Interface edits in a minibinder designed against GDP-mannose pyrophosphatase

The target is GDP-mannose pyrophosphatase from Pseudomonadota: MAENQRHLYRGQIVTLEVATVLLPNGACLRMECVRHPGGAAVVALDGEGRVCLLRQYRPVLADWVWELPAGKIEAGEPPLETARRELAEEAGVTAAEWRSLGVIVSSPGVFDERIHLFLARGLAPAAAEMEREATEVFERHWLPLDMARCWAEEGRIQDAKSVIALLRVRDLP

The starting design is a 68-residue helical minibinder: GKSIVEEAIEILKDYLKGIDNPELKAIVKAIEENNYKASEEEVIEKIAKEDPEAGEVARDIFKWLRSR

In silico complex, binder last:
């Protein structure tokens, strides 16, 4: 039961960990795992059928990526509160109605990130936006939801959490 | 009813709110003020000349509107 755990790298966001684990078949595995606090992402749908998409610069890819508003869960923060905070910060709105679109795992072979997906409706301007950090580089856009879903289906949106969340939104006008 | 160019310009105006590029906004406003007389290809070309990514978004908007 006790696991032999080592942290090979502890970064600002992720931790690279090696541990010996007992598998359900009785075998032991020397597991290499990237630990992450998890995240939340939001489909924010306004009364005109528009969704908020960010065109965000991702240094990891050296390219721009179309993404939903999203961010990592802070210590002690429930996922819905992460979603509310990130929506205000990145889309500039609050929402009166929230619905879960489920939870996804990003890459479970090595990465323990869980992303909680939400649909938000009844949008209103946020009372105050938090300051954007200089390292956060994105454009904020409001586009027809059906067009965004086409982008998800056709591969113009490549971000998995965004594709999945957009395709899970149902019962739209 | 509205022409496909008029519908596309409405969506483009919303898209351009997220971009700090007055030249793009002026292009779209000029098309609007000229009663949407530009062709689809003229709209895409004018926008793409100023910002290639915005030109691709404009092309996708027209593609989506035709597929509805």
């Amino acid at each position: 039961m006790a696991e032999n755990q080592r942290h090979l790298y502890r970064g600002q966001i992720v931790t690279l960990e090696v541990a010996t684990v007992l598998l359900p078949n009785g075998a032991c595995l020397r597991m290499e795992c990237v630990r992450h606090p998890g995240g939340a992402a939001v489909v924010a749908l306004d009364g005109e059928g528009r969704v908020c998409l960010l065109r965000q610069y991702r240094p990891v890819l050296a390219d721009w990526v179309w993404e939903l508003p999203a961010g990592k869960i802070e210590a002690g923060e429930p996922p819905l509160e992460t979603a509310r905070r990130e929506l205000a910060e990145e889309a500039g709105v609050t929402a009166a109605e929230w619905r879960s679109l489920g939870v996804i795992v990003s890459s479970p072979g090595v990465f323990d990130e869980r992303i909680h997906l939400f649909l938000a409706r009844g949008l209103a301007p946020a009372a105050a936006e938090m300051e954007r950090e200089a390292t956060e580089v994105f454009e904020r856009h409001w586009l027809p939801l059906d067009m965004a879903r086409c982008w998800a289906e056709e591969g113009r949106i490549q971000d998995a959490k965004s594709v999945i969340a957009l395709l899970r939104v149902r019962d739209l006008p | 009813g509205k022409s496909i160019v008029e519908e596309a310009i409405e969506i483009l105006k919303d898209y351009l709110k997220g971009i700090d590029n007055p030249e793009l906004k002026a292009i779209v406003k000029a098309i609007e003020e000229n009663n949407y007389k530009a062709s689809e290809e003229e709209v895409i070309e004018k926008i793409a000349k100023e910002d290639p990514e915005a030109g691709e978004v404009a092309r996708d908007i027209f593609k989506w509107l035709r597929s509805r």

The site centers on a target strand running from E139 to P144 and the following helix, which presents D146, M147, C150, W151 and E154. R156 lies in the loop beyond, and other strands supply D46, R50, R55 and W66. In the starting design, binder helix 1 and the loop after it meet the central strand and R50, while helix 4 mainly faces the target helix, R55 and R156.

All structures and binding effects are computed rather than measured. Each variant is built on and compared with the template, meaning the best design so far, and every edit refers to a binder position.

The predicted effect of I61V on binding is neutral, and the starting design remains the template. In helix 4, both isoleucine and valine rest against target M147, and binder V57 picks up a contact with target W151. The shorter branched side chain appears sufficient to cover the methionine.

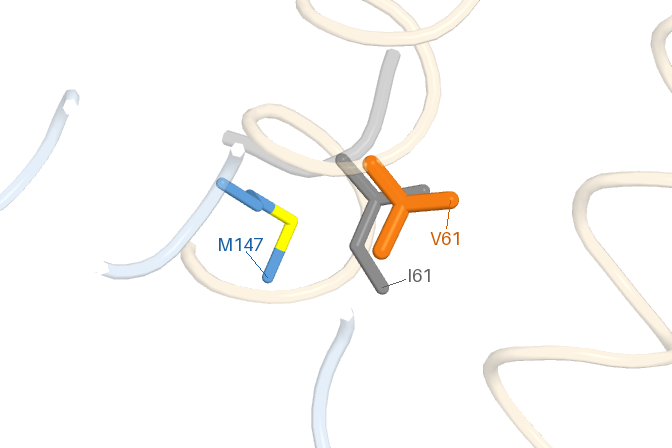
I61V beside target M147, with the old side chain in gray, the new one in orange and the target in blue. The close-ups each come from a single predicted structure, whose polar contacts are dashed; some don't hold up in repeat predictions, and the text doesn't count them.

If G18R is engineered into the binder, the target is expected to find it a far looser partner, and the edit is dropped. The glycine, in the loop after helix 1, only grazes target E139, R140 and H141. With arginine, the binder cannot be placed reliably on the target, so there are no new contacts to inspect. A long cationic side chain may be crowded here or repelled by target R140.

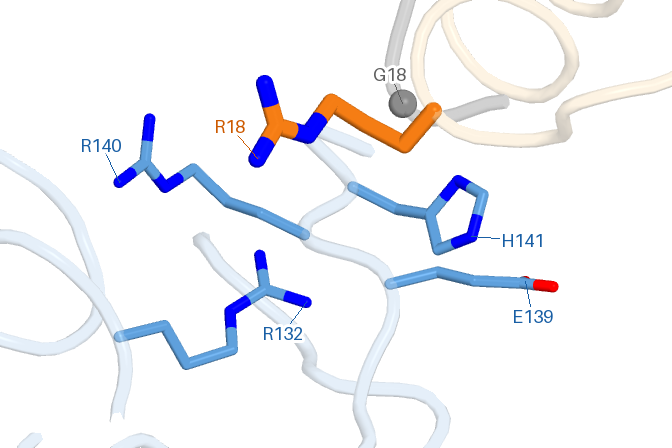
G18R with target R132, E139, R140 and H141.

With W64H, the binder is predicted to hold the target much as before, so the template stands. The tryptophan in helix 4 lies against target P144, D146 and M147. Histidine keeps the proline and methionine contacts but loses the aspartate, and elsewhere binder D14 comes close to the like-charged target E48. The full bulk of tryptophan seems unnecessary.

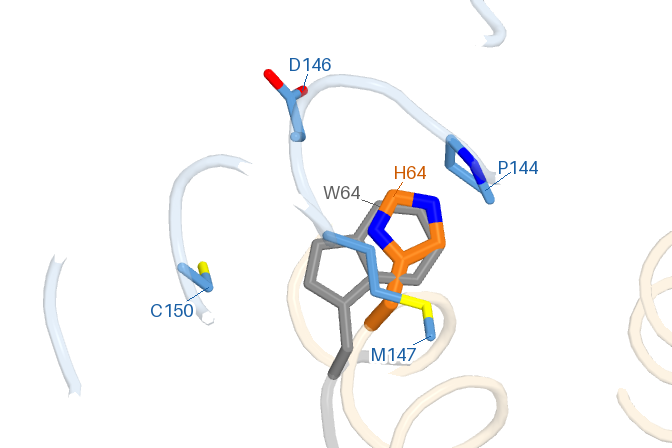
W64H with target P144, D146, M147 and C150.

The computed effect of W64F on binding is favorable, and this variant becomes the template. Phenylalanine meets target P144, D146 and M147 just as tryptophan does, so the contacts alone do not explain the gain. One inference is that a compact, wholly nonpolar ring suits the proline and methionine better than the larger indole or the more polar imidazole.

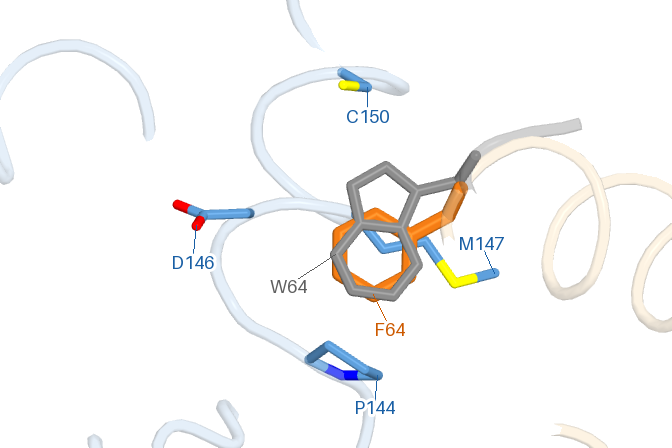
W64F with target P144, D146, M147 and C150.

If I19V/E53D/E56D is introduced, the modelled binder becomes a looser partner, and the edits are set aside. Each shortens a side chain by one carbon. In the loop, I19 sits against target H141, whereas valine only brushes H141 and E139. In helix 4, D53 retains the packing and salt bridge with target R55 but loses the bridge to R156, while position 56 stays at the fringe of R156. Reduced reach at 19 or 53 could account for the decline, but the variant does not separate them.

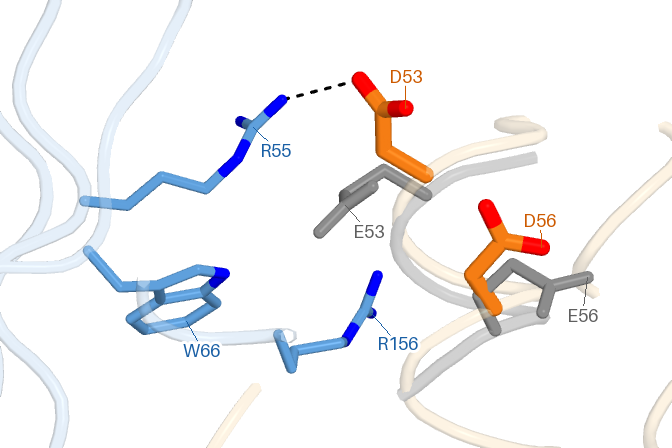
The E53D and E56D edits with target R55, W66 and R156.

With G18D, the binder is expected to bind the target more avidly, and the edit joins W64F in the template. Where the loop glycine has almost no contact, aspartate lies against target R140, forms a salt bridge with it and hydrogen bonds to W142. Binder Y15 gains a backbone-to-backbone hydrogen bond with target W142, and binder K17 settles against that tryptophan, although binder D14 now sits near the acidic target E48. Taken with G18R, this suggests that a negative charge facing R140 helps seat the end of helix 1 along the strand.

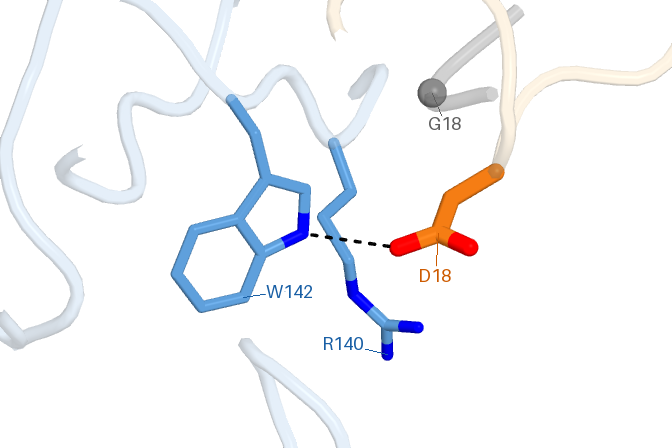
G18D with target R140 and W142, the old binder superimposed on the new pose.

The predicted effect of V57A on binding is detrimental, so valine stays. In the template, this helix 4 residue presses against target W151, whereas alanine makes only glancing contact with M147 and R156. Binder Y15 also loses its contact with target L143, and binder D60 its hydrogen bond to W151. The valine probably supplies nonpolar bulk that supports the neighboring interactions as well as its own.

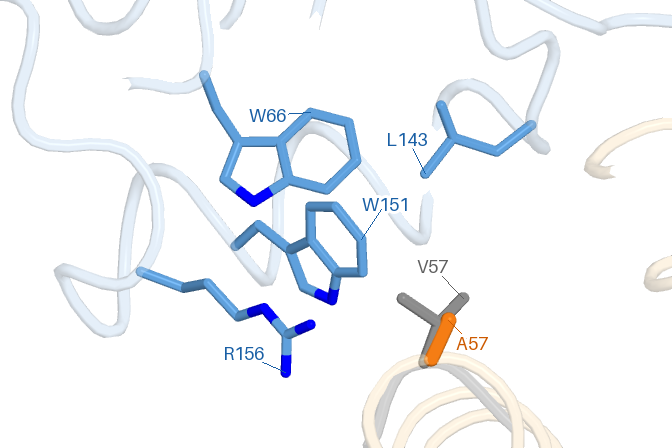
V57A with target W66, L143, W151 and R156.

If Y15L is built in, the target is predicted to find the binder a much looser partner, and the template keeps tyrosine. Near the end of helix 1, Y15 nestles against target W66, H141 and L143 and makes hydrogen bonds involving the backbone with H141 and W142. The leucine variant yields no trustworthy bound structure. Leucine is hydrophobic but lacks both the flat ring and the hydroxyl, and either loss may matter.

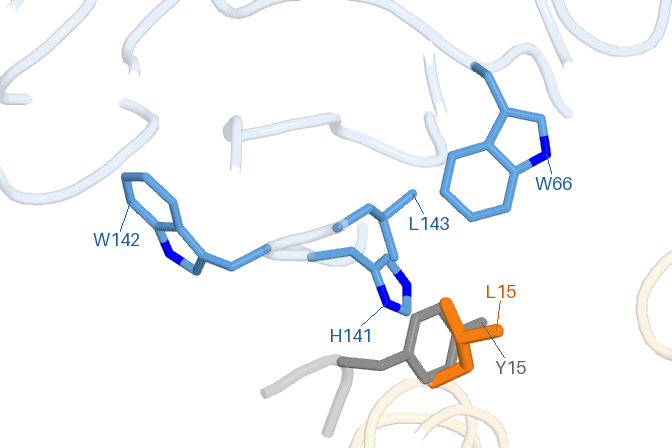
Y15L with target W66, H141, W142 and L143.

With I19L, computed binding is about the same, and the edit is not carried forward. Both isomers lie against target E139 and H141 from the binder loop, although binder Y15 loses its contact with target W66 in the variant. Position 19 seems to tolerate a change in branching when size is preserved.

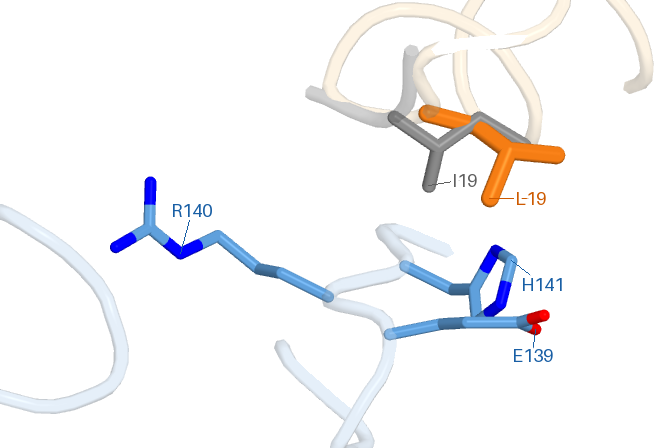
I19L with target E139, R140 and H141.

The modelled effect of D14G/D18R/D60G on binding is strongly detrimental, and the template is unchanged. The edits remove the salt bridges from binder D14 in helix 1 to target R50, from D18 in the loop to target R140, and from D60 in helix 4 to target R156. The D18 hydrogen bond to target W142 and the D60 contacts with target W151 also lose their binder side chains, and no dependable complex emerges. Arginine at 18 is a plausible cause given G18R, but none of these edits is isolated here.

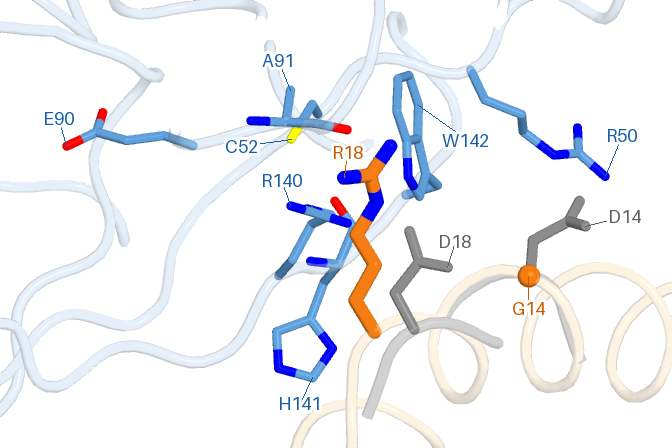
The D18R and D14G edits, overlaid on the earlier pose, with target residues including R50, R140, H141 and W142.

If E10D is made, the binder is expected to be an essentially unchanged partner, and the template stays as it is. The glutamate in helix 1 only skims target R50, and the shorter aspartate has no consistent target contact. In this setting there appears to be little interaction to lose.

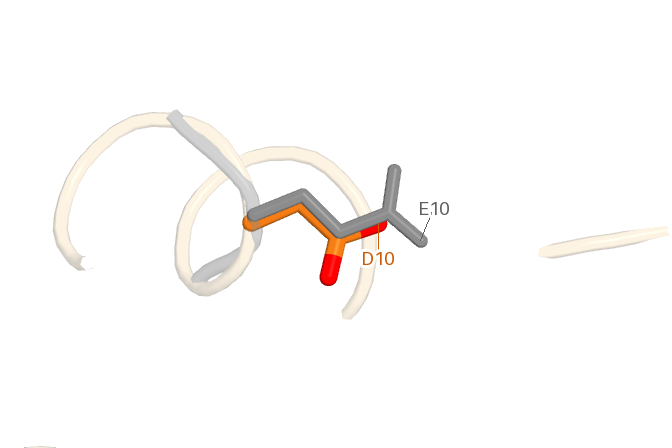
E10D, with no target residue near enough to be drawn.

With E53N/D60N/F64Y, the binder is predicted to bind far less avidly, and the variant is discarded. In helix 4 of the template, E53 lies against target R55, D60 packs and hydrogen bonds with target W151, and both acids pair with target R156. F64 covers target P144, D146 and M147. The variant has no well-defined placement. Neutralizing both partners of R156 is a likely cost, and a hydroxyl added to the ring at 64 may be another, but their shares are unknown.

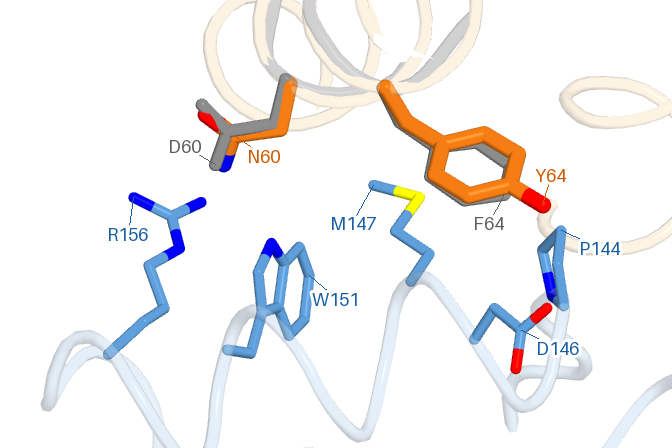
The D60N and F64Y edits, overlaid on the earlier pose, with target P144, D146, M147, W151 and R156.

The predicted effect of E10D/D14G/K17R on binding is favorable, and all three helix 1 edits enter the template. D10 now makes a hydrogen bond involving the backbone with target R50. G14 gives up the salt bridge to R50, but sheds the like-charge approach to target E48 and gains a backbone-to-backbone hydrogen bond with W142. R17 leans on W142 as lysine does. Elsewhere, binder F64 trades target P144 for C150, binder Y15 loses target W66, and binder D60 loses its hydrogen bond to target W151.

Removing the side chain at 14 may let the helix approach the strand more closely, and the flat guanidinium of arginine may suit the tryptophan ring. E10D is neutral alone, but no single edit can be credited in this combination. The result also suggests that D14G by itself does not explain the decline with D14G/D18R/D60G.

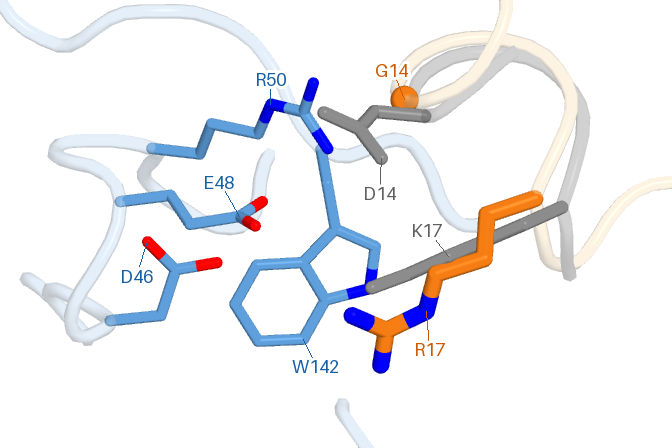
The D14G and K17R edits with target D46, E48, R50 and W142.

If D18E is engineered into this template, the target is expected to find it a looser partner, so aspartate is retained. Glutamate in the loop preserves the packing and salt bridge with target R140 and the hydrogen bond to W142, and binder Y15 regains target W66. The contacts therefore do not explain the loss. The longer, more flexible side chain may pay more to adopt the same interactions.

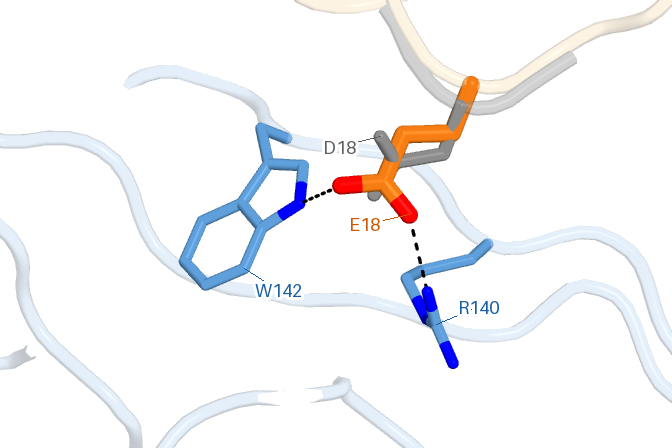
D18E with target R140 and W142.

With I61R, the modelled binder holds the target far less avidly, and isoleucine is kept. I61 in helix 4 rests on target M147, whereas the arginine variant cannot be positioned with any certainty. Since valine is tolerated, the likely problem is a long, charged side chain forced into a nonpolar contact.

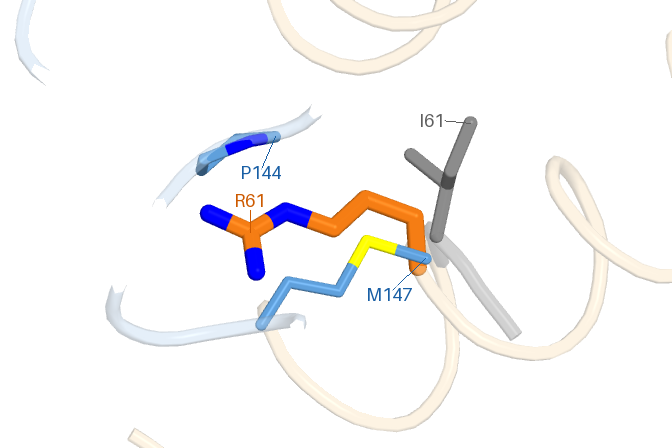
I61R, overlaid on the earlier pose, with target P144 and M147.

The best design overall carries E10D/D14G/K17R/G18D/W64F: GKSIVEEAIDILKGYLRDIDNPELKAIVKAIEENNYKASEEEVIEKIAKEDPEAGEVARDIFKFLRSR

Its predicted binding is far better than that of the starting design, and its interface is modelled with confidence.

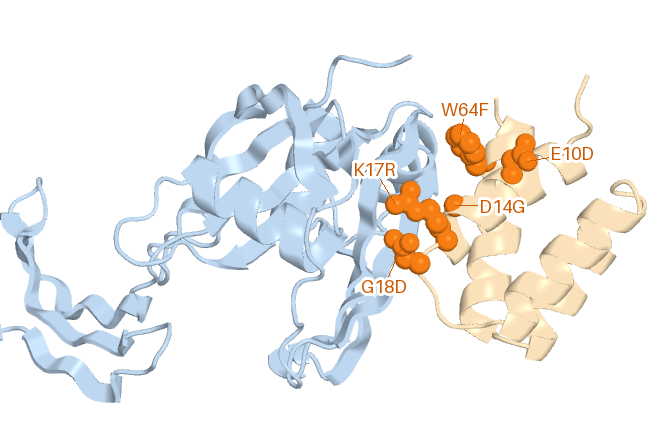
The whole final complex, with the target in pale blue, the binder in pale orange and the side chains that differ from the start as orange spheres.

Along the target strand, the predictions favor tyrosine at binder position 15, against target H141 and L143, and aspartate at 18, engaging target R140 and W142. Aspartate there outperforms both glycine and glutamate. Glycine at 14, bonded to the target backbone, is favored in combination with D10 and R17, and either isoleucine or leucine serves at 19. Along the target helix, they favor valine at binder position 57 against W151, isoleucine or valine at 61 against M147, and phenylalanine at 64 against D146, M147 and C150. The best design also keeps binder E53 and D60 paired with target R156, and E53 with target R55, although support for these acids comes only from combined edits. The predictions argue against arginine at 18 or 61, leucine at 15 and alanine at 57, and, less directly, against shortening or neutralizing the acids that face target R156.